# Side-chain replacements in a minibinder against a Desulfonauticus receiver domain

The target was a response regulator receiver domain-containing protein from Desulfonauticus, and the sequence used may represent one domain of it.

Target sequence: MIISTILIVDDEKDYLSALAERLELRGYLCLKSINGEQAIKIIKEKKPDLVLLDLKMPGISGIEVLKWIYENHPNLPVFIITGHGSTKEKELCLELGAKEYLNKPVDFQKLLQKIRELE

The binder was a 72-residue helical minibinder.

Starting sequence: QSLFEEFRAIYRLARKKAKEGKITPEEGKEYIQMLYSILPNMNASEDLKQLLIEMIYDLEEEIERFFAQQNQ

Predicted structure:
């Protein structure tokens, strides 16, 4: 598997922009979404190779987006990146096919390592 | 223009000058100090501030690699 295009989903616009820039400096093409509804639209239209998904967003939640991906694009890898993490939420995300579950603040070197493990 | 946008502008300028070989070691240190000076006044989440600190580390390493290559 080759990871070229990464969709980042997070409602904090500046965090989203900064993380995208960092990944782009490593050679990835980043797509950005500030909510779950836009994320689903981008997935349908652009077919990214990886989704980095925050759980807590206004509107539909990251878990709802993850469920939708699980049902409609089961081969699309999803990394959960969240500041909120109960053990129950982590277990649910993994059951819904999340490849990784990472707590904020995200260790960028660990993130890069996990992406390379998919390749 | 927000402090976040100002941080990004300075970051990009410093990277550009380093890649073009138009930066001295002293200028590199000045850019790094300027970026660190912006963070305490920035209205940003702790997650964002931590990410920006890591970006400063990346820039510092990039500048050091540039000078290490010149001294081989």
């Amino acid at each position: 598997m080759i990871i070229s295009t990464i969709l980042i989903v997070d409602d904090e616009k500046d965090y989203l922009s900064a993380l995208a820039e960092r990944l782009e400096l490593r050679g990835y093409l980043c797509l950005k979404s500030i909510n779950g509804e836009q994320a689903i639209k981008i997935i349908k239209e652009k077919k990214p190779d990886l989704v980095l998904l925050d759980l807590k967003m206004p509107g539909i939640s990251g878990i709802e987006v993850l469920k939708w991906i699980y049902e409609n694009h089961p081969n699309l890898p999803v990394f959960i990146i969240t500041g909120h993490g109960s053990t129950k939420e982590k277990e649910l995300c993994l059951e819904l096919g999340a490849k990784e579950y990472l707590n904020k603040p995200v260790d960028f070197q660990k993130l890069l390592q996990k992406i390379r493990e998919l390749e | 223009q927000s402090l976040f946008e100002e941080f990004r502008a300075i970051y990009r300028l410093a990277r550009k000058k380093a890649k073009e070989g138009k930066i001295t070691p002293e200028e590199g240190k000045e850019y790094i100090q300027m970026l660190y000076s912006i963070l305490p006044n920035m209205n940003a989440s702790e997650d964002l501030k931590q990410l920006l600190i890591e970006m400063i580390y990346d820039l510092e390493e990039e500048i050091e690699r540039f000078f290490a290559q010149q001294n081989q």

The site on the target comprised a helical surface (D14, Y15, S17, A18, L19, E21, R22, L25 and R26) and a neighboring loop (K104, P105 and V106). The binder faced it with helices 1 and 3. All structures, and all judgments of whether a change helped, harmed or preserved binding, were computed rather than measured. Each step was made on, and compared with, the best design so far, termed the template. Replacements always refer to the binder.

## 1. R12N/S45H

The predicted effect of R12N/S45H on binding was strongly unfavorable. In the template, binder R12 on helix 1 formed a salt bridge with target E21, and binder S45, in a loop, hydrogen-bonded to target E12. The variant could not be placed on the target with confidence, so its contacts were unknown. Asparagine lacks the charge and reach of arginine, and histidine is much bulkier than serine, so either replacement could have been responsible. The template was retained.

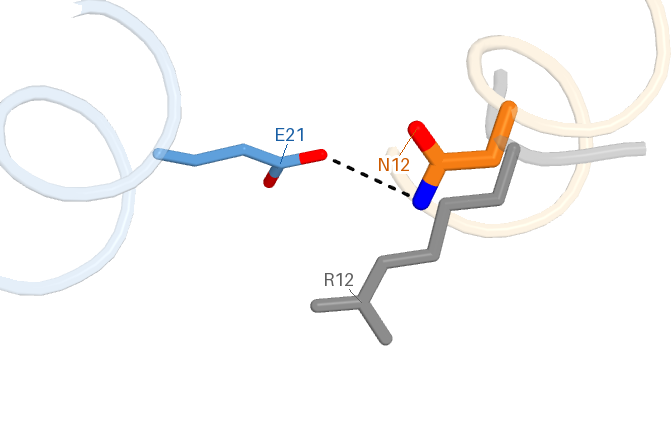
R12N near target E21, with the old side chain in gray, the new one in orange and the target residue in blue. These views use one predicted model apiece and draw its polar contacts as dashes; the description keeps to bonds found in a majority of the models.

## 2. E54K

Predicted affinity for the E54K variant fell sharply. Binder E54 on helix 3 had formed a salt bridge with target R22, whereas lysine only grazed that residue. The charge reversal probably both removed an attraction and set a positive group beside the arginine. Glutamate was kept.

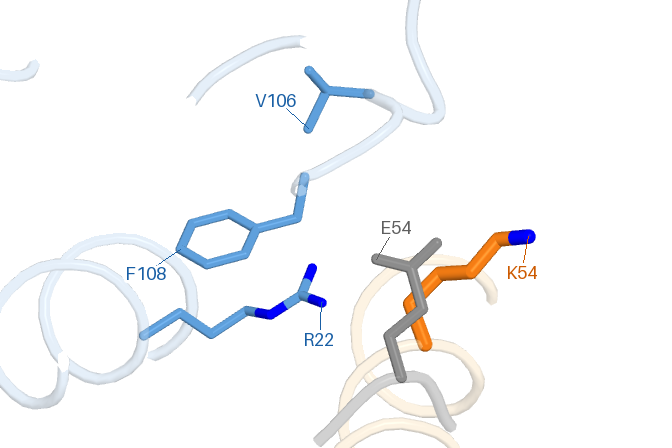
E54K with target R22, V106 and F108.

## 3. N43D

Once N43D was introduced, the modelled interaction persisted essentially unaltered. Neither residue at this binder loop position made a lasting contact with the target. Elsewhere, binder E5 came close to the similarly charged target D14, at no evident cost. The replacement was not adopted.

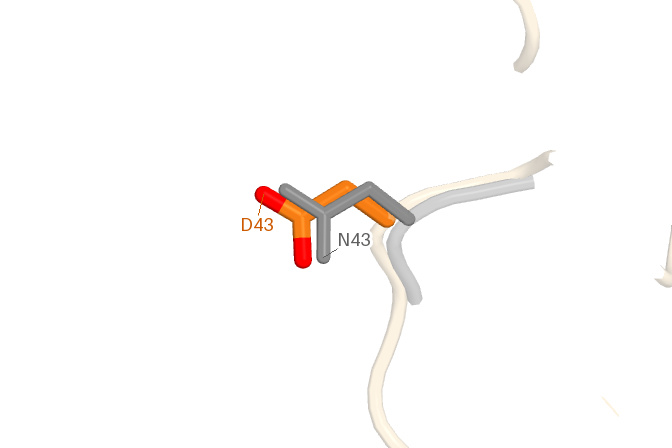
N43D, with no target residue close enough to be drawn.

## 4. D58Q

Set against the template, the D58Q variant was predicted to be a weaker binder. The salt bridge from binder D58 on helix 3 to target R22 became a hydrogen bond from glutamine. A neutral amide could therefore reach the arginine, but apparently made a poorer partner than a carboxylate. Aspartate was kept.

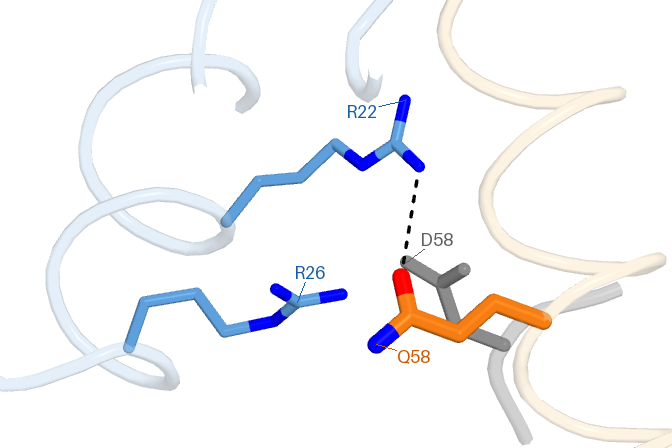
D58Q with target R22 and R26.

## 5. L51Q

L51Q had an unfavorable computed effect on binding. Binder L51 on helix 3 nestled among target Y15, A18, L19 and R22. Glutamine still lay against the first three and hydrogen-bonded to the backbone of target Y15 and L19, but lost the contact with R22. The new bonds probably did not repay the cost of removing an amide from water and burying it in a largely nonpolar patch. Leucine stayed.

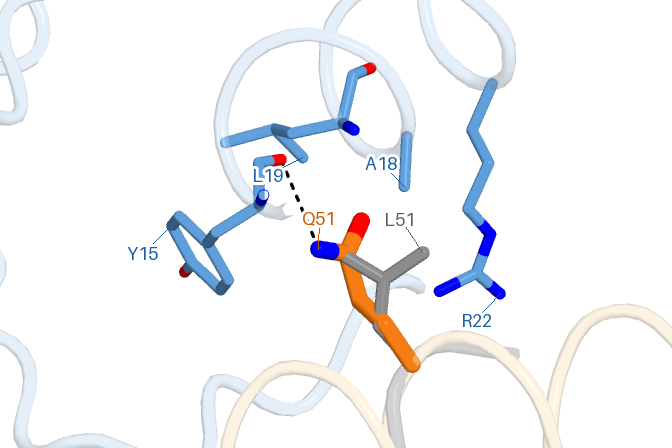
L51Q among target Y15, A18, L19 and R22.

## 6. R8M

Predicted affinity for the R8M variant went up. Binder R8 on helix 1 had formed a salt bridge with target E21, and methionine rested against that glutamate instead. Binder M55 also gained contact with target E21, and binder S45 gained a backbone hydrogen bond to target E12, while binder D47 lost contact with target Y15.

With binder R12 available to pair with target E21, a second arginine may have been worth less than a flexible nonpolar group covering the carbon portion of the glutamate side chain. The R8M variant became the template.

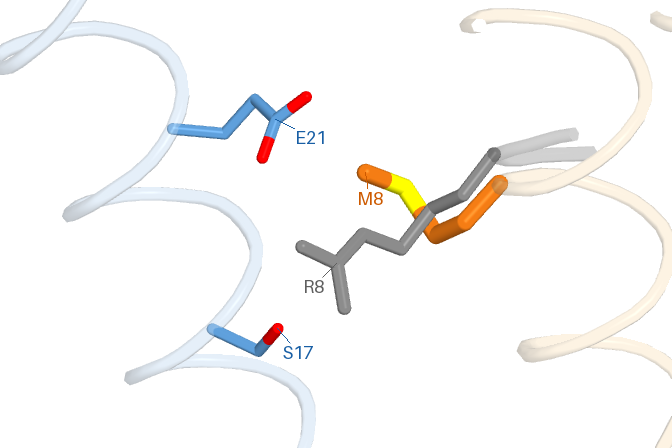
R8M with target S17 and E21.

## 7. L48N/L51M

Once L48N/L51M was introduced, the modelled interaction weakened greatly. On helix 3, binder L48 had lain against target E12, D14 and Y15, and binder L51 against target Y15, A18, L19 and R22. No reliable bound arrangement emerged for the variant. Making one leucine polar and the other longer and unbranched may have disrupted their joint surface, but the two effects could not be separated. Both leucines were retained.

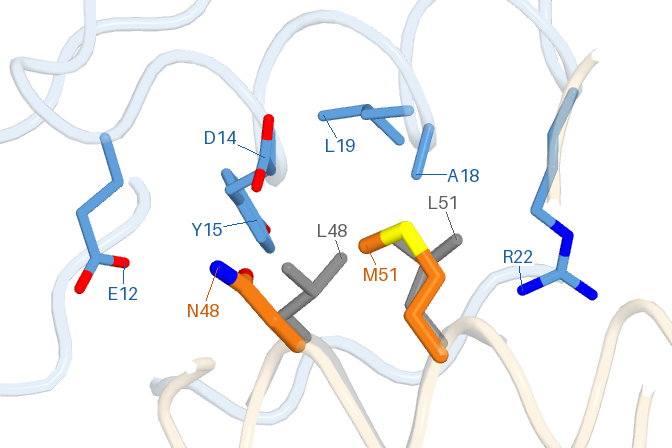
L48N/L51M with target E12, D14, Y15, A18, L19 and R22.

## 8. D47L

Relative to the template, the D47L variant was a weaker predicted binder. Binder D47 on helix 3 contacted target K104. Leucine reached both K104 and P105 of the target, but the backbone hydrogen bond from binder S45 to target E12 disappeared. Broader contact with the target loop thus brought no net benefit on this template, for reasons the contacts did not settle. The variant was set aside.

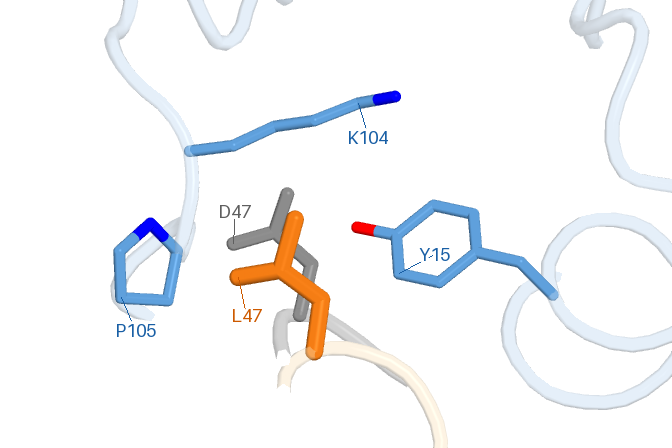
D47L with target Y15, K104 and P105.

## 9. E54F

The computed effect of E54F on binding was negligible. The salt bridge from binder E54 to target R22 was lost, and phenylalanine only brushed target R22 and V106. An aromatic ring near an arginine and a valine might offer some compensation, although such light contacts did not establish this. The bridge appeared replaceable, but the template was unchanged.

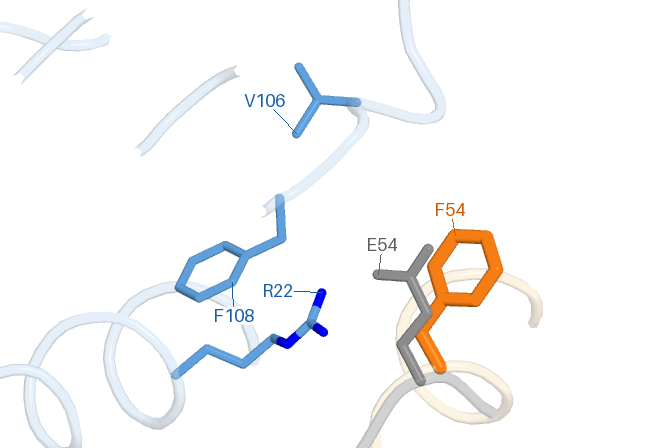
E54F with target R22, V106 and F108.

## 10. D47N

Predicted affinity for the D47N variant stayed about the same. Asparagine preserved the contact with target K104 and added one with target Y15, suggesting that a negative charge was not required here. The backbone hydrogen bond from binder S45 to target E12 was again lost, so that loss alone was unlikely to explain step 8. The replacement was not carried forward.

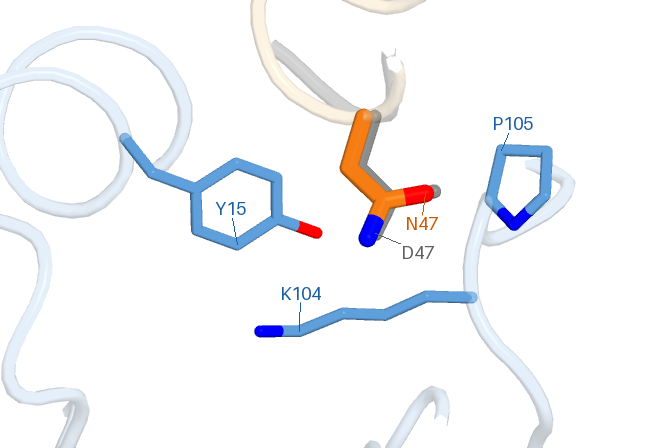
D47N with target Y15, K104 and P105.

## 11. R15Y

Once R15Y was introduced, the modelled interaction strengthened. Both arginine and tyrosine at this helix 1 position lay against target L25. Elsewhere, binder D47 regained contact with target Y15, and binder S45 lost its backbone hydrogen bond to target E12. A leucine offers nothing to a positive charge, and the broad, rigid tyrosine ring plausibly covered it better than the flexible arginine did. The template now carried R8M/R15Y.

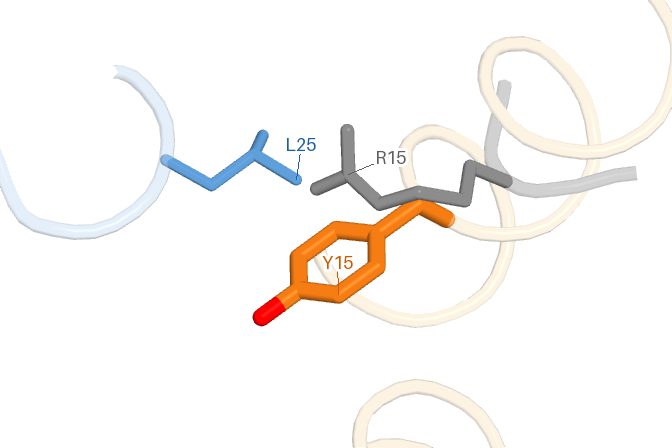
R15Y beside target L25.

## 12. L51H

Compared with the template, the L51H variant was predicted to be a far weaker binder. Where binder L51 had fitted closely against target Y15, A18, L19 and R22, histidine made only glancing contact. Its flat, polar ring presumably matched this patch poorly in both shape and chemistry, in keeping with the penalty for glutamine. Leucine was kept.

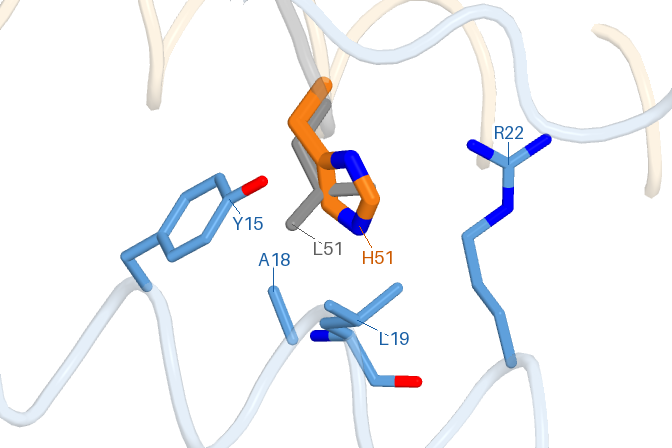
L51H among target Y15, A18, L19 and R22.

## 13. F4W/R12K

F4W/R12K had a strongly unfavorable predicted effect on binding. On helix 1, tryptophan lay against target D14, S17 and A18, as binder F4 had, and lysine preserved both the packing and the salt bridge of binder R12 with target E21. The contacts therefore did not explain the decline, and it could not be assigned to either replacement. Neither was adopted.

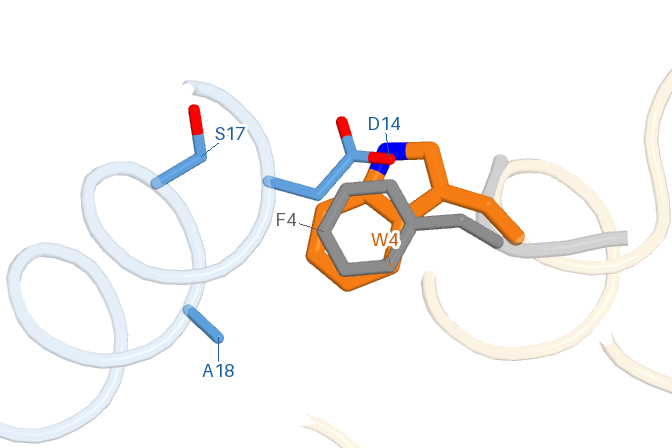
F4W with target D14, S17 and A18.

## 14. M55Q

Predicted affinity for the M55Q variant dropped steeply. Binder M55 on helix 3 spanned target A18, E21 and R22, whereas glutamine retained only the contact with R22. The two side chains are similar in length, so the loss probably reflected the need for a nonpolar group over the target alanine and the neighboring side-chain stems. Methionine stayed.

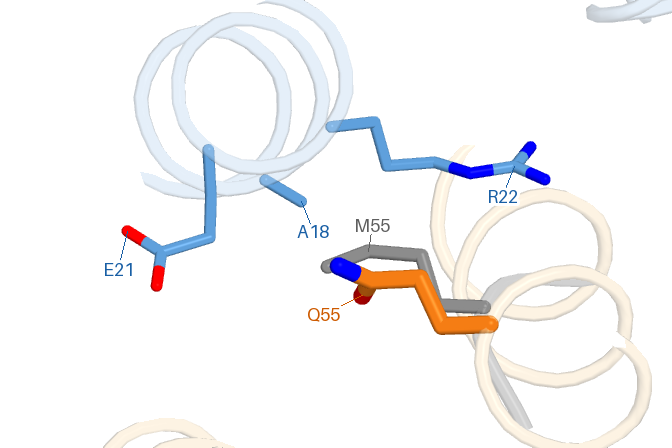
M55Q with target A18, E21 and R22.

## 15. Y11L/D47L

Once Y11L/D47L was introduced, the modelled interaction grew stronger. Binder Y11 on helix 1 had only grazed target L25, and leucine there made no persistent target contact. Binder position 47 exchanged contact with target Y15 and K104 for contact with target K104 and P105, and binder S45 lost its hydrogen bond to target E12.

D47L alone had reached the same loop residues in step 8, yet lowered predicted affinity. Its value may have depended on Y11L or on the intervening R15Y, or Y11L may have helped indirectly by altering how the helices settled. No variant distinguished these possibilities. Both replacements entered the template.

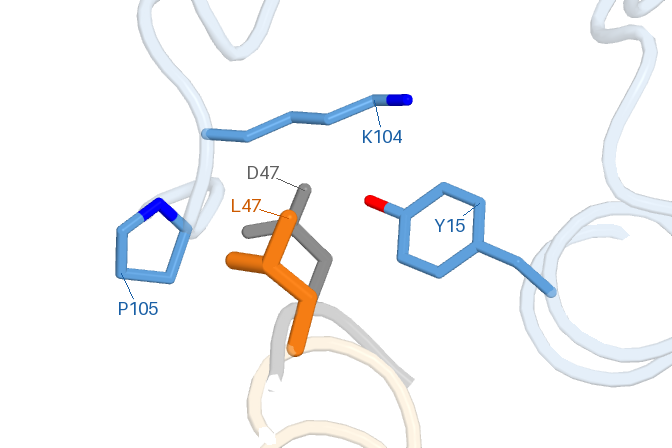
D47L with target Y15, K104 and P105.

## 16. E54M

Set against the template, the E54M variant was a weaker predicted binder. Methionine gave up the salt bridge from binder E54 to target R22 and scarcely reached the arginine. Taken with the earlier variants, this suggested that losing the bridge carried a cost, which phenylalanine could offset, methionine could not, and lysine compounded. Glutamate was retained.

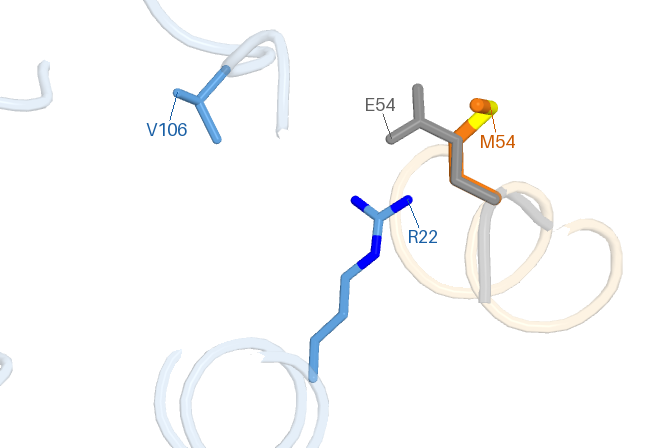
E54M with target R22 and V106.

## 17. A18I/E27D

The computed effect of A18I/E27D on binding was essentially null. Binder positions 18, on helix 1, and 27, on helix 2, had no sustained contact with the target before or after replacement, which probably explained the tolerance. The template was unchanged.

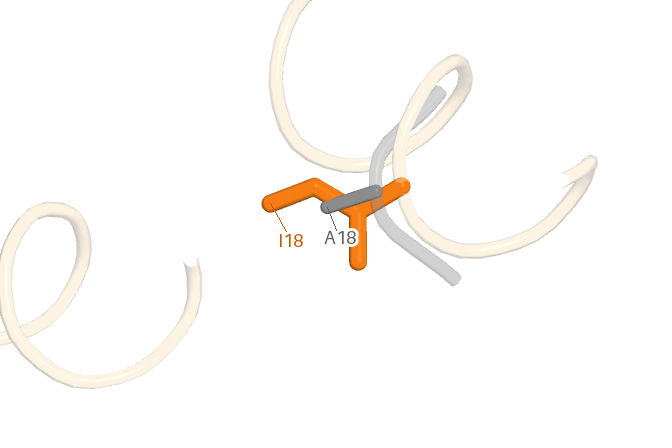
Binder replacement A18I, with no target residue near enough to be shown.

## 18. Q33E

Predicted affinity for the Q33E variant remained about level. Neither glutamine nor glutamate at this helix 2 position engaged the target steadily, so the added charge apparently had little bearing on the interface. It was not adopted.

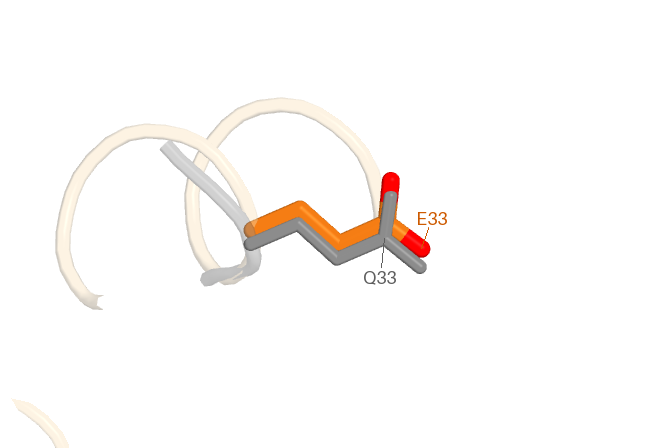
Q33E, with no target residue within drawing range.

## The final design and what the target favored

The best design was the template from step 15, carrying R8M/Y11L/R15Y/D47L. It was predicted to bind far better than the starting design, and its interface was modelled with confidence.

Final sequence: QSLFEEFMAILRLAYKKAKEGKITPEEGKEYIQMLYSILPNMNASELLKQLLIEMIYDLEEEIERFFAQQNQ

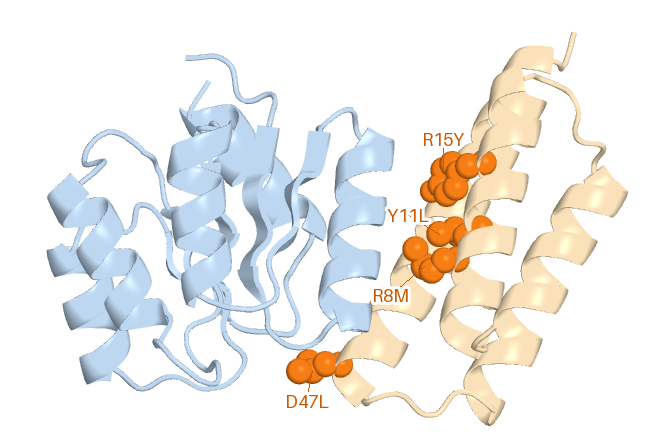
The final complex, with the target in pale blue, the binder in pale orange and side chains that differ from the start as orange spheres.

The predictions favored a nonpolar center on binder helix 3, with L51 against target Y15, A18, L19 and R22, and M55 across target A18, E21 and R22. Polar replacements at either position were disfavored, even when they added hydrogen bonds. Nearby, binder L48 met target D14, binder Q50 met target P105, and binder L47 met target K104 and P105, although L47 was favored only in combination with other changes.

On helix 1, the predictions preferred packing side chains to arginine at two positions: methionine at 8, against target E21, and tyrosine at 15, against target L25. Binder F4 covered target D14, S17 and A18, and binder R12 paired with target E21. Binder F4, R12 and L48 were altered only in double replacements, all strongly disfavored, so their individual requirements remained unresolved.

Around target R22, the predictions favored acidic residues at binder positions 54 and 58. Phenylalanine was tolerated at 54, whereas methionine and especially lysine there, and glutamine at 58, were choices to avoid. Steps confined to positions away from the interface offered no predicted gain.